Interviewer: The target is Protein ApaG: MYRQTTHGIEVTARPEFLEDESAPEKSRWFWAYTIIIANHSERTVQLESRFWRITNAAGKVEEISGPGVIGEQPILTPGDSFQYTSGCPLDTESGTMFGHYIMRLADGNSLVVKIPPFSLDLPSKKRTLN

The starting minibinder is: MRFGDIVDLENGILVYVLKDPKEDYWAVELIRDGKETNYKFETFSQILDWLKENFSGLKLKIAKRILEIMHRGLMEYIEEQNQ

Folding the sequences together gives this model.
């Protein structure tokens, strides 16, 4: 479980390898990642922007930033939460992701809410025993 | 709790999907050539059917899987609320 709380805002990340959508023979590996953002604070925040840093096994880095998530700038009142799923392609069989969100407060100030670093790994193969 | 996805389709087309469990519809936004088109669907299956009718290929395959994972999370949430 990848989870980190910043300023009472909890971010959970759940990566999942997409075996059927991947083609290792073509150097293409796909993961889904689900992000759950839960506001445990007593303040209302609005997700304004996101930043991601993605590093593959060869050390190649890609950085992504943009407004909101999934075309939304969700407002999270105290106790509210928001979940989204997105995809990450890699050209290696493993990598890492981390980043942050910028959250806007009602007074116009901003908070930096960290996204916990998480690994994109191939799942362990189950062994059949006699 | 609200559930959302953005999925990437052919030629830089984006599809945003949002479900608020308190509403009786799914909100979908298509971004094509910088233009936004909004749709409402009654069921998740209707979104998948709409995608199949309008897109194809590997990006569609990945998009459907991403949306199915999000939908799985929604169904788990609804089941948990009924306990």

None of these binders has been made or tested, so all structures and binding effects are predictions.

Is mutating binder Ile66 to Asn, where the second helix rests on target Thr85 and Ser86, likely to gain or lose affinity?

Designer: Likely to lose a great deal, so Ile66 stays. No reliable bound arrangement emerges. Asparagine's polar amide may be a poor substitute for isoleucine's branched packing surface.

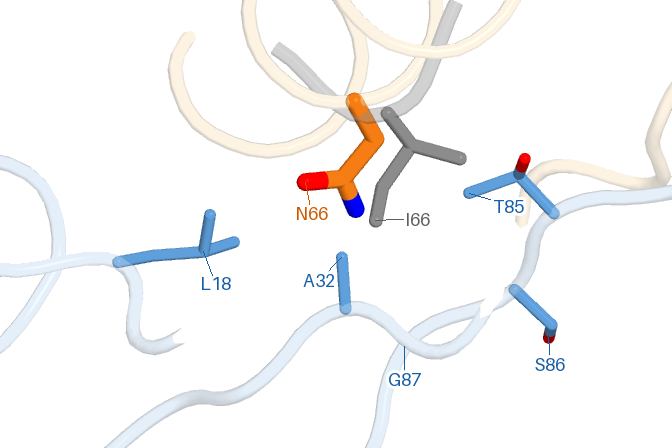
Ile66 to Asn, overlaid on the earlier pose near target Ala32, Thr85 and Ser86, with the old side chain gray, the new orange and target residues blue. The close-ups each come from a single predicted structure, whose polar contacts are dashed; a bond that most other predictions lack is treated as absent in the text.

Interviewer: Help me understand the effect of Glu10 to Gly with Glu29 to Lys. Neither binder strand residue has a steady target contact.

Designer: Predicted recognition improves, and this variant becomes the running best. Neither new residue holds a steady contact either, so contacts don't explain the gain. Less negative charge might suit the target's acidic residues, but neither mutation can be credited alone.

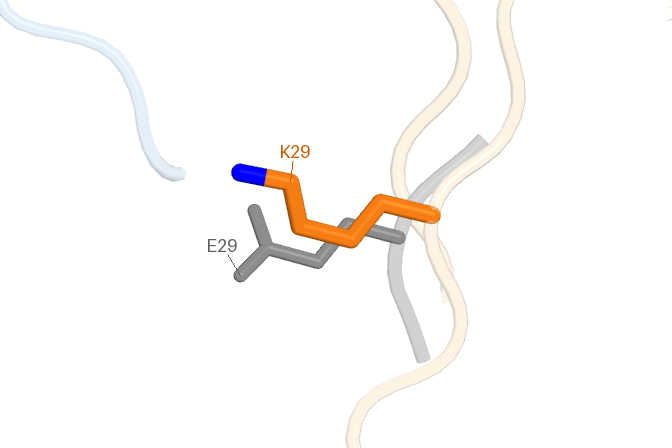
Glu29 to Lys, with no target residue close enough to draw.

Interviewer: In the binder's second helix, Arg65 forms a salt bridge with target Glu16 and touches Leu18 and Glu21, while Met70 grazes target Thr85. Does Arg65 to Lys with Met70 to Glu compromise recognition?

Designer: Yes, severely in the prediction, so neither is kept. Lys65 retains the packing but loses the salt bridge. Glu70 hydrogen-bonds to target Gln83 and Thr85 and meets Tyr84, while binder Asp5 and Ile69 lose hold of Thr85. Either mutation could be responsible, and new hydrogen bonds need not mean a better design.

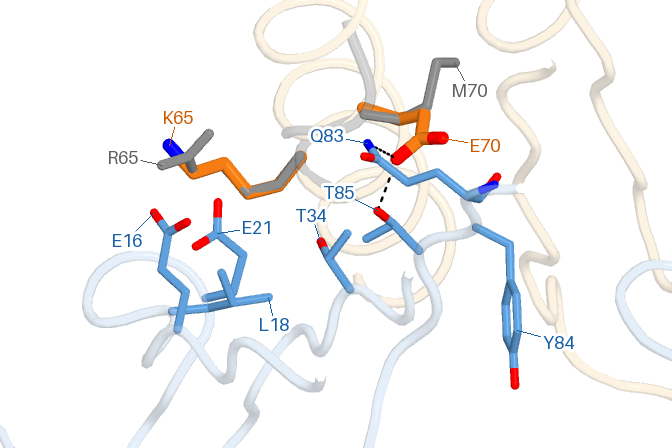
Arg65 to Lys and Met70 to Glu, with target Glu16, Leu18, Glu21, Gln83 and Thr85.

Interviewer: Tyr16, on the binder's second strand, lies against target Ile70. In the model, does Tyr16 to Gly tighten or loosen the complex?

Designer: Neither appreciably, and the running best keeps Tyr16. Glycine makes no lasting contact, but binder Lys29 gains a hydrogen bond to target Gly71's backbone and a salt bridge with Glu72, which may compensate. Binder Leu58 also shifts from target Phe30 to Arg28.

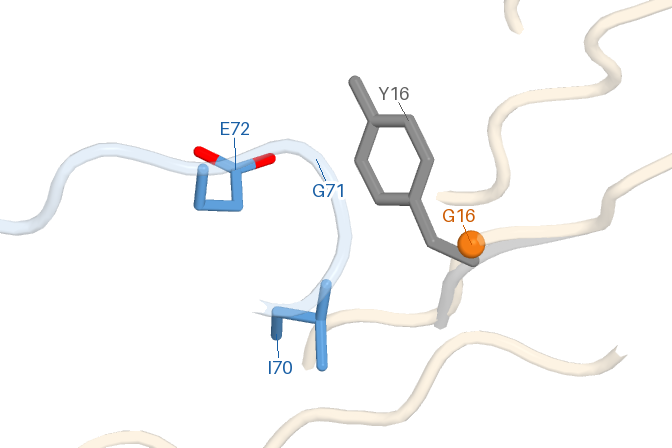
Tyr16 to Gly, with target Ile70, Gly71 and Glu72.

Interviewer: Assess Arg72 to Trp, where the binder's second helix makes another salt bridge with target Glu16.

Designer: It is likely to lose affinity, so Arg72 stays. Tryptophan finds no steady partner. Losing the charge pair probably accounts for the drop, even though binder Lys29 again reaches target Gly71 and Glu72.

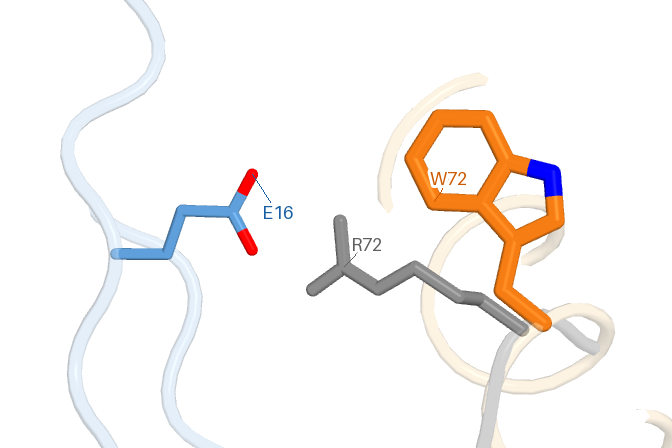
Arg72 to Trp, with target Glu16.

Interviewer: Phe3, on the binder's first strand, leans on target Gln83. How does Phe3 to Lys affect recognition?

Designer: Predicted recognition suffers badly, and the mutation is dropped. Lys3 touches target Phe82 instead. A flexible, charged chain may not replace the flat face that phenylalanine offers Gln83.

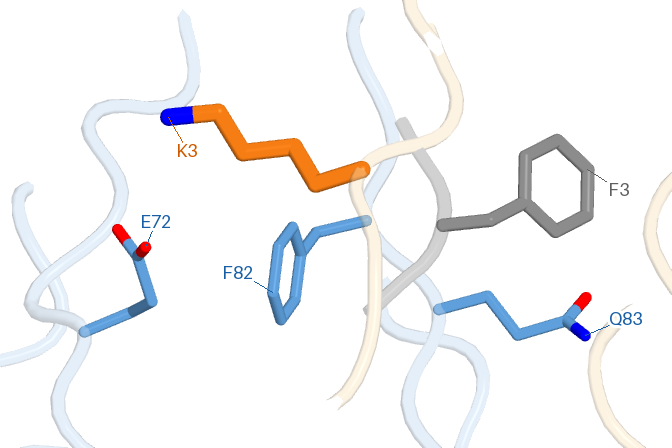
Phe3 to Lys, with target Glu72, Phe82 and Gln83.

Interviewer: Binder Tyr16 touches target Ile70, and Lys61, in the second helix, hydrogen-bonds to target Asp20's backbone and lies along Glu21. Does Tyr16 to Met with Lys61 to His compromise recognition?

Designer: Yes, the predicted loss is large, and both are discarded. Met16 meets target Gly71 and Glu72, His61 hydrogen-bonds to Glu21 instead of Asp20, and binder Leu58 leaves target Phe30. The tolerance for glycine at 16 casts suspicion on histidine, but this variant cannot separate the two.

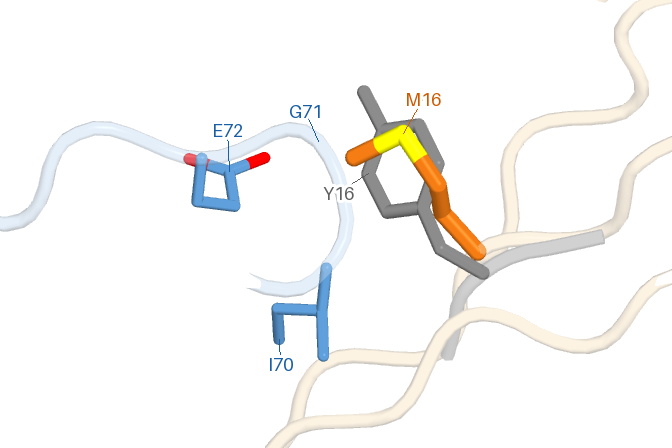
Tyr16 to Met, with target Ile70, Gly71 and Glu72.

Interviewer: Does Phe3 to Ile with Ile69 to Val tighten or loosen the complex? Binder Phe3 contacts target Gln83, and Ile69, in the second helix, contacts target Glu16 and Thr85.

Designer: It loosens the modelled complex greatly, so the running best stands. Ile3 still touches Gln83, and Val69 keeps Thr85 but trades Glu16 for target Ala32. Binder Gly4 loses its backbone hydrogen bond to Thr85, and binder Leu58 loses target Phe30. Weaker strand pairing could be the cause, through either mutation.

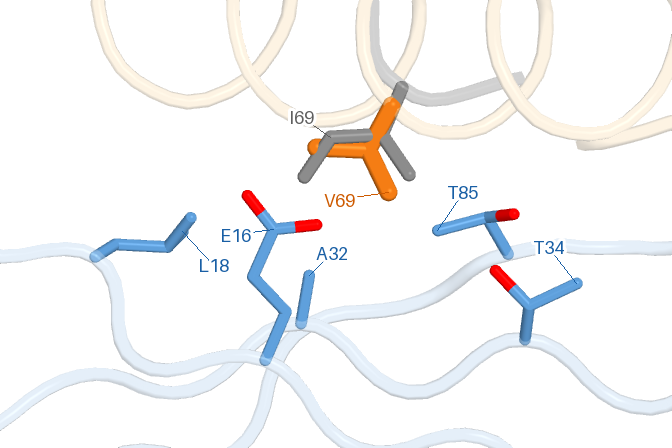
Ile69 to Val, with target Glu16, Ala32 and Thr85.

Interviewer: Back at binder Ile66, against target Thr85 and Ser86, is Ile66 to Thr likely to gain or lose affinity?

Designer: Likely to gain, and it joins the running best. Thr66 sits against target Ala32 and Ser86. Binder Ile6 gains backbone hydrogen bonds to target Thr85 and Ser86 and packing with Tyr84, while binder Asp5 gives up its grip on Thr85. Threonine is branched like isoleucine but smaller, which may let the first strand settle closer.

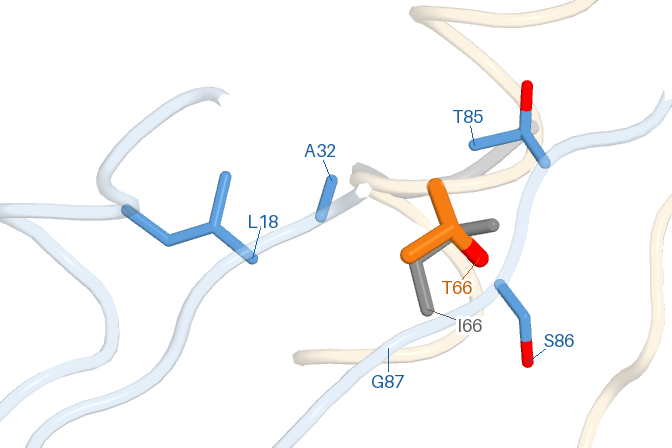
Ile66 to Thr, with target Ala32, Thr85 and Ser86.

Interviewer: I wonder what Met70 to His does, given that this binder methionine only brushes target Thr85.

Designer: Predicted recognition suffers greatly, so Met70 remains. There is no dependable pose to read contacts from. Perhaps a rigid, polar ring cannot fit where flexible methionine does.

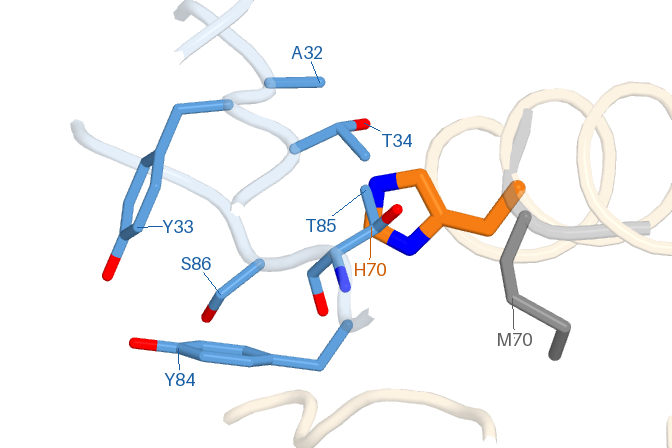
Met70 to His, overlaid on the earlier pose near target Thr34, Tyr84 and Thr85.

Interviewer: Lys29, on the binder's third strand, now hydrogen-bonds to target Gly71's backbone. Does Lys29 to Thr compromise recognition?

Designer: No, predicted recognition is essentially unaffected, and Lys29 is retained. Thr29 rests on target Ile70. Binder Ile6 shifts from Ile70 to target Arg50, binder Tyr16 exchanges Gly71 for target Pro67 and Gly68, and binder Lys61 loses target Asp20. The gains and losses seem to balance.

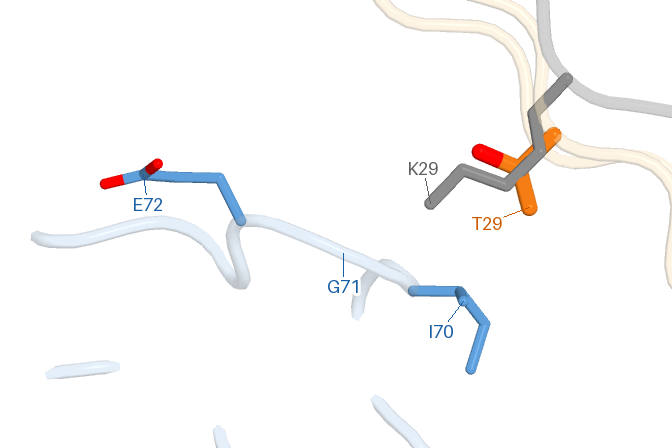
Lys29 to Thr, with target Ile70, Gly71 and Glu72.

Interviewer: Does Phe3 to Tyr, adding a hydroxyl to the binder ring beside target Gln83, tighten or loosen the complex?

Designer: It loosens the modelled complex sharply, so Phe3 stays. Tyr3 still touches Gln83, and binder Met1 adds contact with target Phe82, so the contacts leave this loss unexplained.

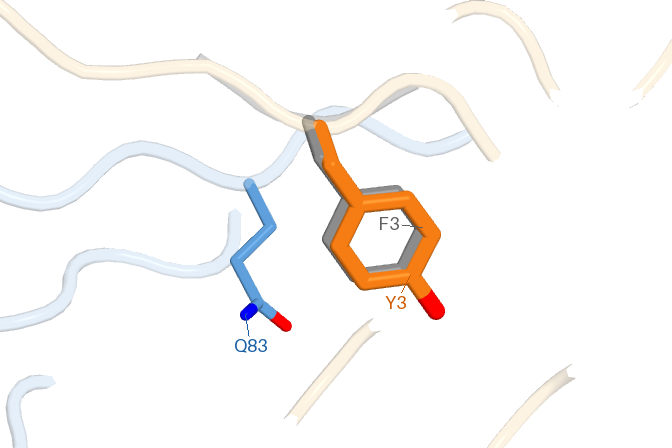
Phe3 to Tyr, with target Gln83.

Interviewer: Binder Thr66 nestles against target Ala32 and Ser86. How do you assess Thr66 to Ser?

Designer: It is likely to lose much affinity, and threonine is kept. Ser66 only skims target Thr85, Ser86 and Gly87, while binder Asp5 regains packing with Thr85. Serine keeps the hydroxyl but lacks the methyl. Together with the asparagine result, that suggests compact, branched packing matters more here than polarity.

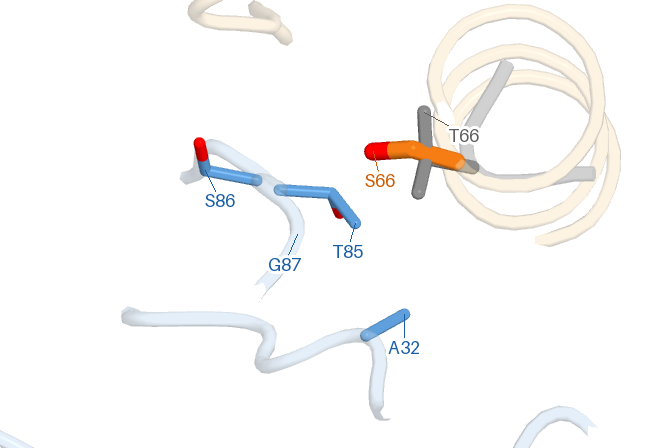
Thr66 to Ser, with target Ala32, Thr85, Ser86 and Gly87.

Interviewer: Leu58, in the binder's second helix, contacts target Arg28 and Phe30. What does Leu58 to Thr do to recognition?

Designer: It looks essentially the same in the prediction, and the running best keeps Leu58. Thr58 holds only Phe30, and binder Lys61 lets go of target Asp20 and Glu21. This end of the helix appears to have some slack.

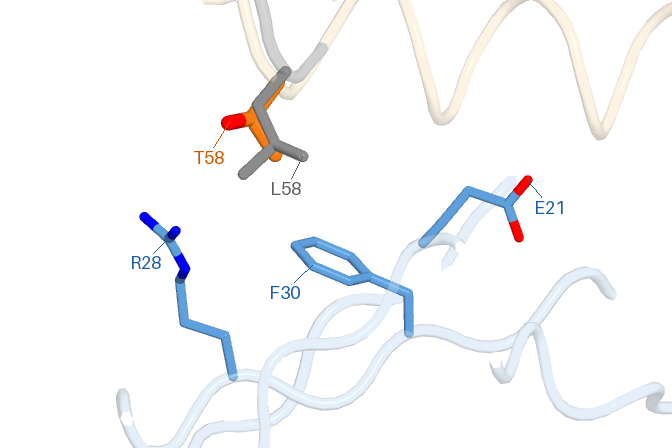
Leu58 to Thr, with target Glu21, Arg28 and Phe30.

Interviewer: Gly4, on the binder's first strand, pairs backbone to backbone with target Gln83 and Thr85. Does Gly4 to Glu compromise recognition?

Designer: Yes, predicted recognition falls steeply, so glycine stays. No credible complex emerges. The paired strands probably leave little room for a side chain, especially a long, charged one.

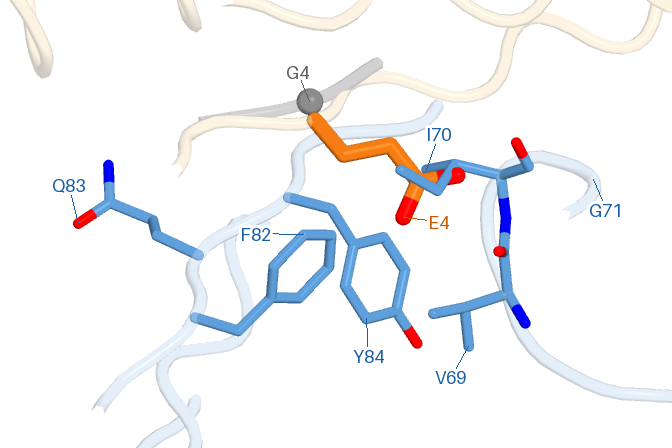
Gly4 to Glu, overlaid on the earlier pose near target Ile70, Phe82, Gln83 and Tyr84.

Interviewer: Next door, binder Asp5 lightly touches target Ile70, Thr85 and Ser86. Does Asp5 to Ala tighten or loosen the complex?

Designer: It tightens the modelled complex and is carried forward. Ala5 just grazes Ile70 and Thr85. Binder Ile6 swaps its hydrogen bond to Ser86 for packing, while binder Leu18 and Leu58 lose target Ile70 and Arg28, respectively. These contacts don't explain the gain, though removing an unpaired charge may lower the cost of shedding water.

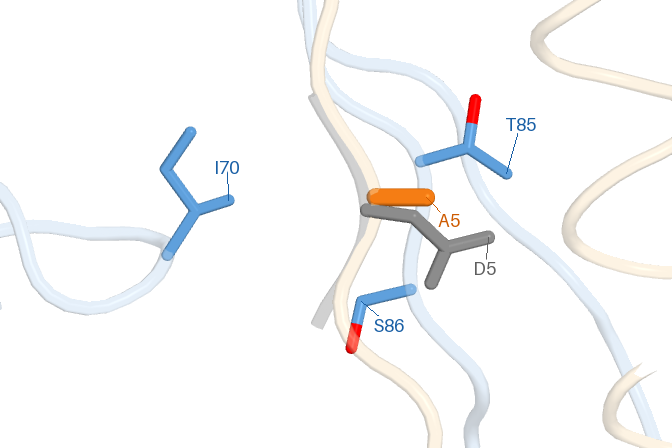
Asp5 to Ala, with target Ile70, Thr85 and Ser86.

Interviewer: Which variant is best overall?

Designer: The one combining Asp5 to Ala, Glu10 to Gly, Glu29 to Lys and Ile66 to Thr. It is predicted to bind far better than the start, with a confidently modelled interface.

Its sequence is: MRFGAIVDLGNGILVYVLKDPKEDYWAVKLIRDGKETNYKFETFSQILDWLKENFSGLKLKIAKRTLEIMHRGLMEYIEEQNQ

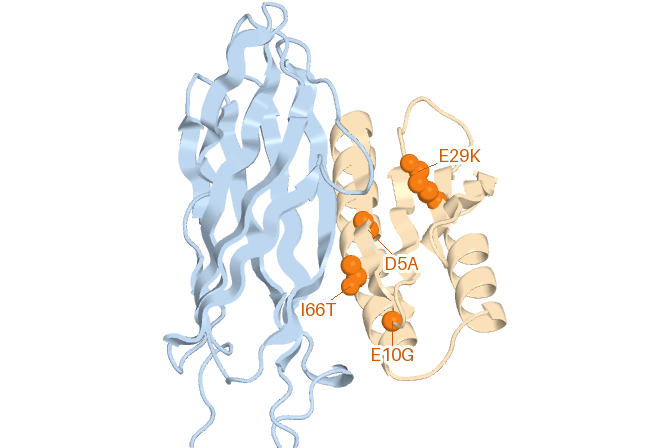
The whole final complex, with the target pale blue, the binder pale orange and side chains that differ from the start as orange spheres.

Interviewer: What does this target want from a binder?

Designer: The predictions favor a first strand whose backbone pairs with target Gln83 and Thr85 through binder Arg2, Gly4 and Ile6, with Arg2 also forming a salt bridge to target Asp80. That strand does best with phenylalanine at 3, glycine at 4 and alanine rather than aspartate at 5.

On the second helix, they favor arginines at 65 and 72 facing target Glu16, and small, branched threonine at 66 beside target Thr85 and Ser86. Binder Ile69 and Met70 are worth keeping as nonpolar neighbours, although the evidence for 65 and 69 comes only from paired mutations. Binder positions 16, 29 and 58 each tolerate a substitution.

The predictions argue against crowding the paired strands, replacing binder Phe3 even with tyrosine, putting asparagine or serine at 66 or histidine at 70, and giving up the salt bridges to target Glu16.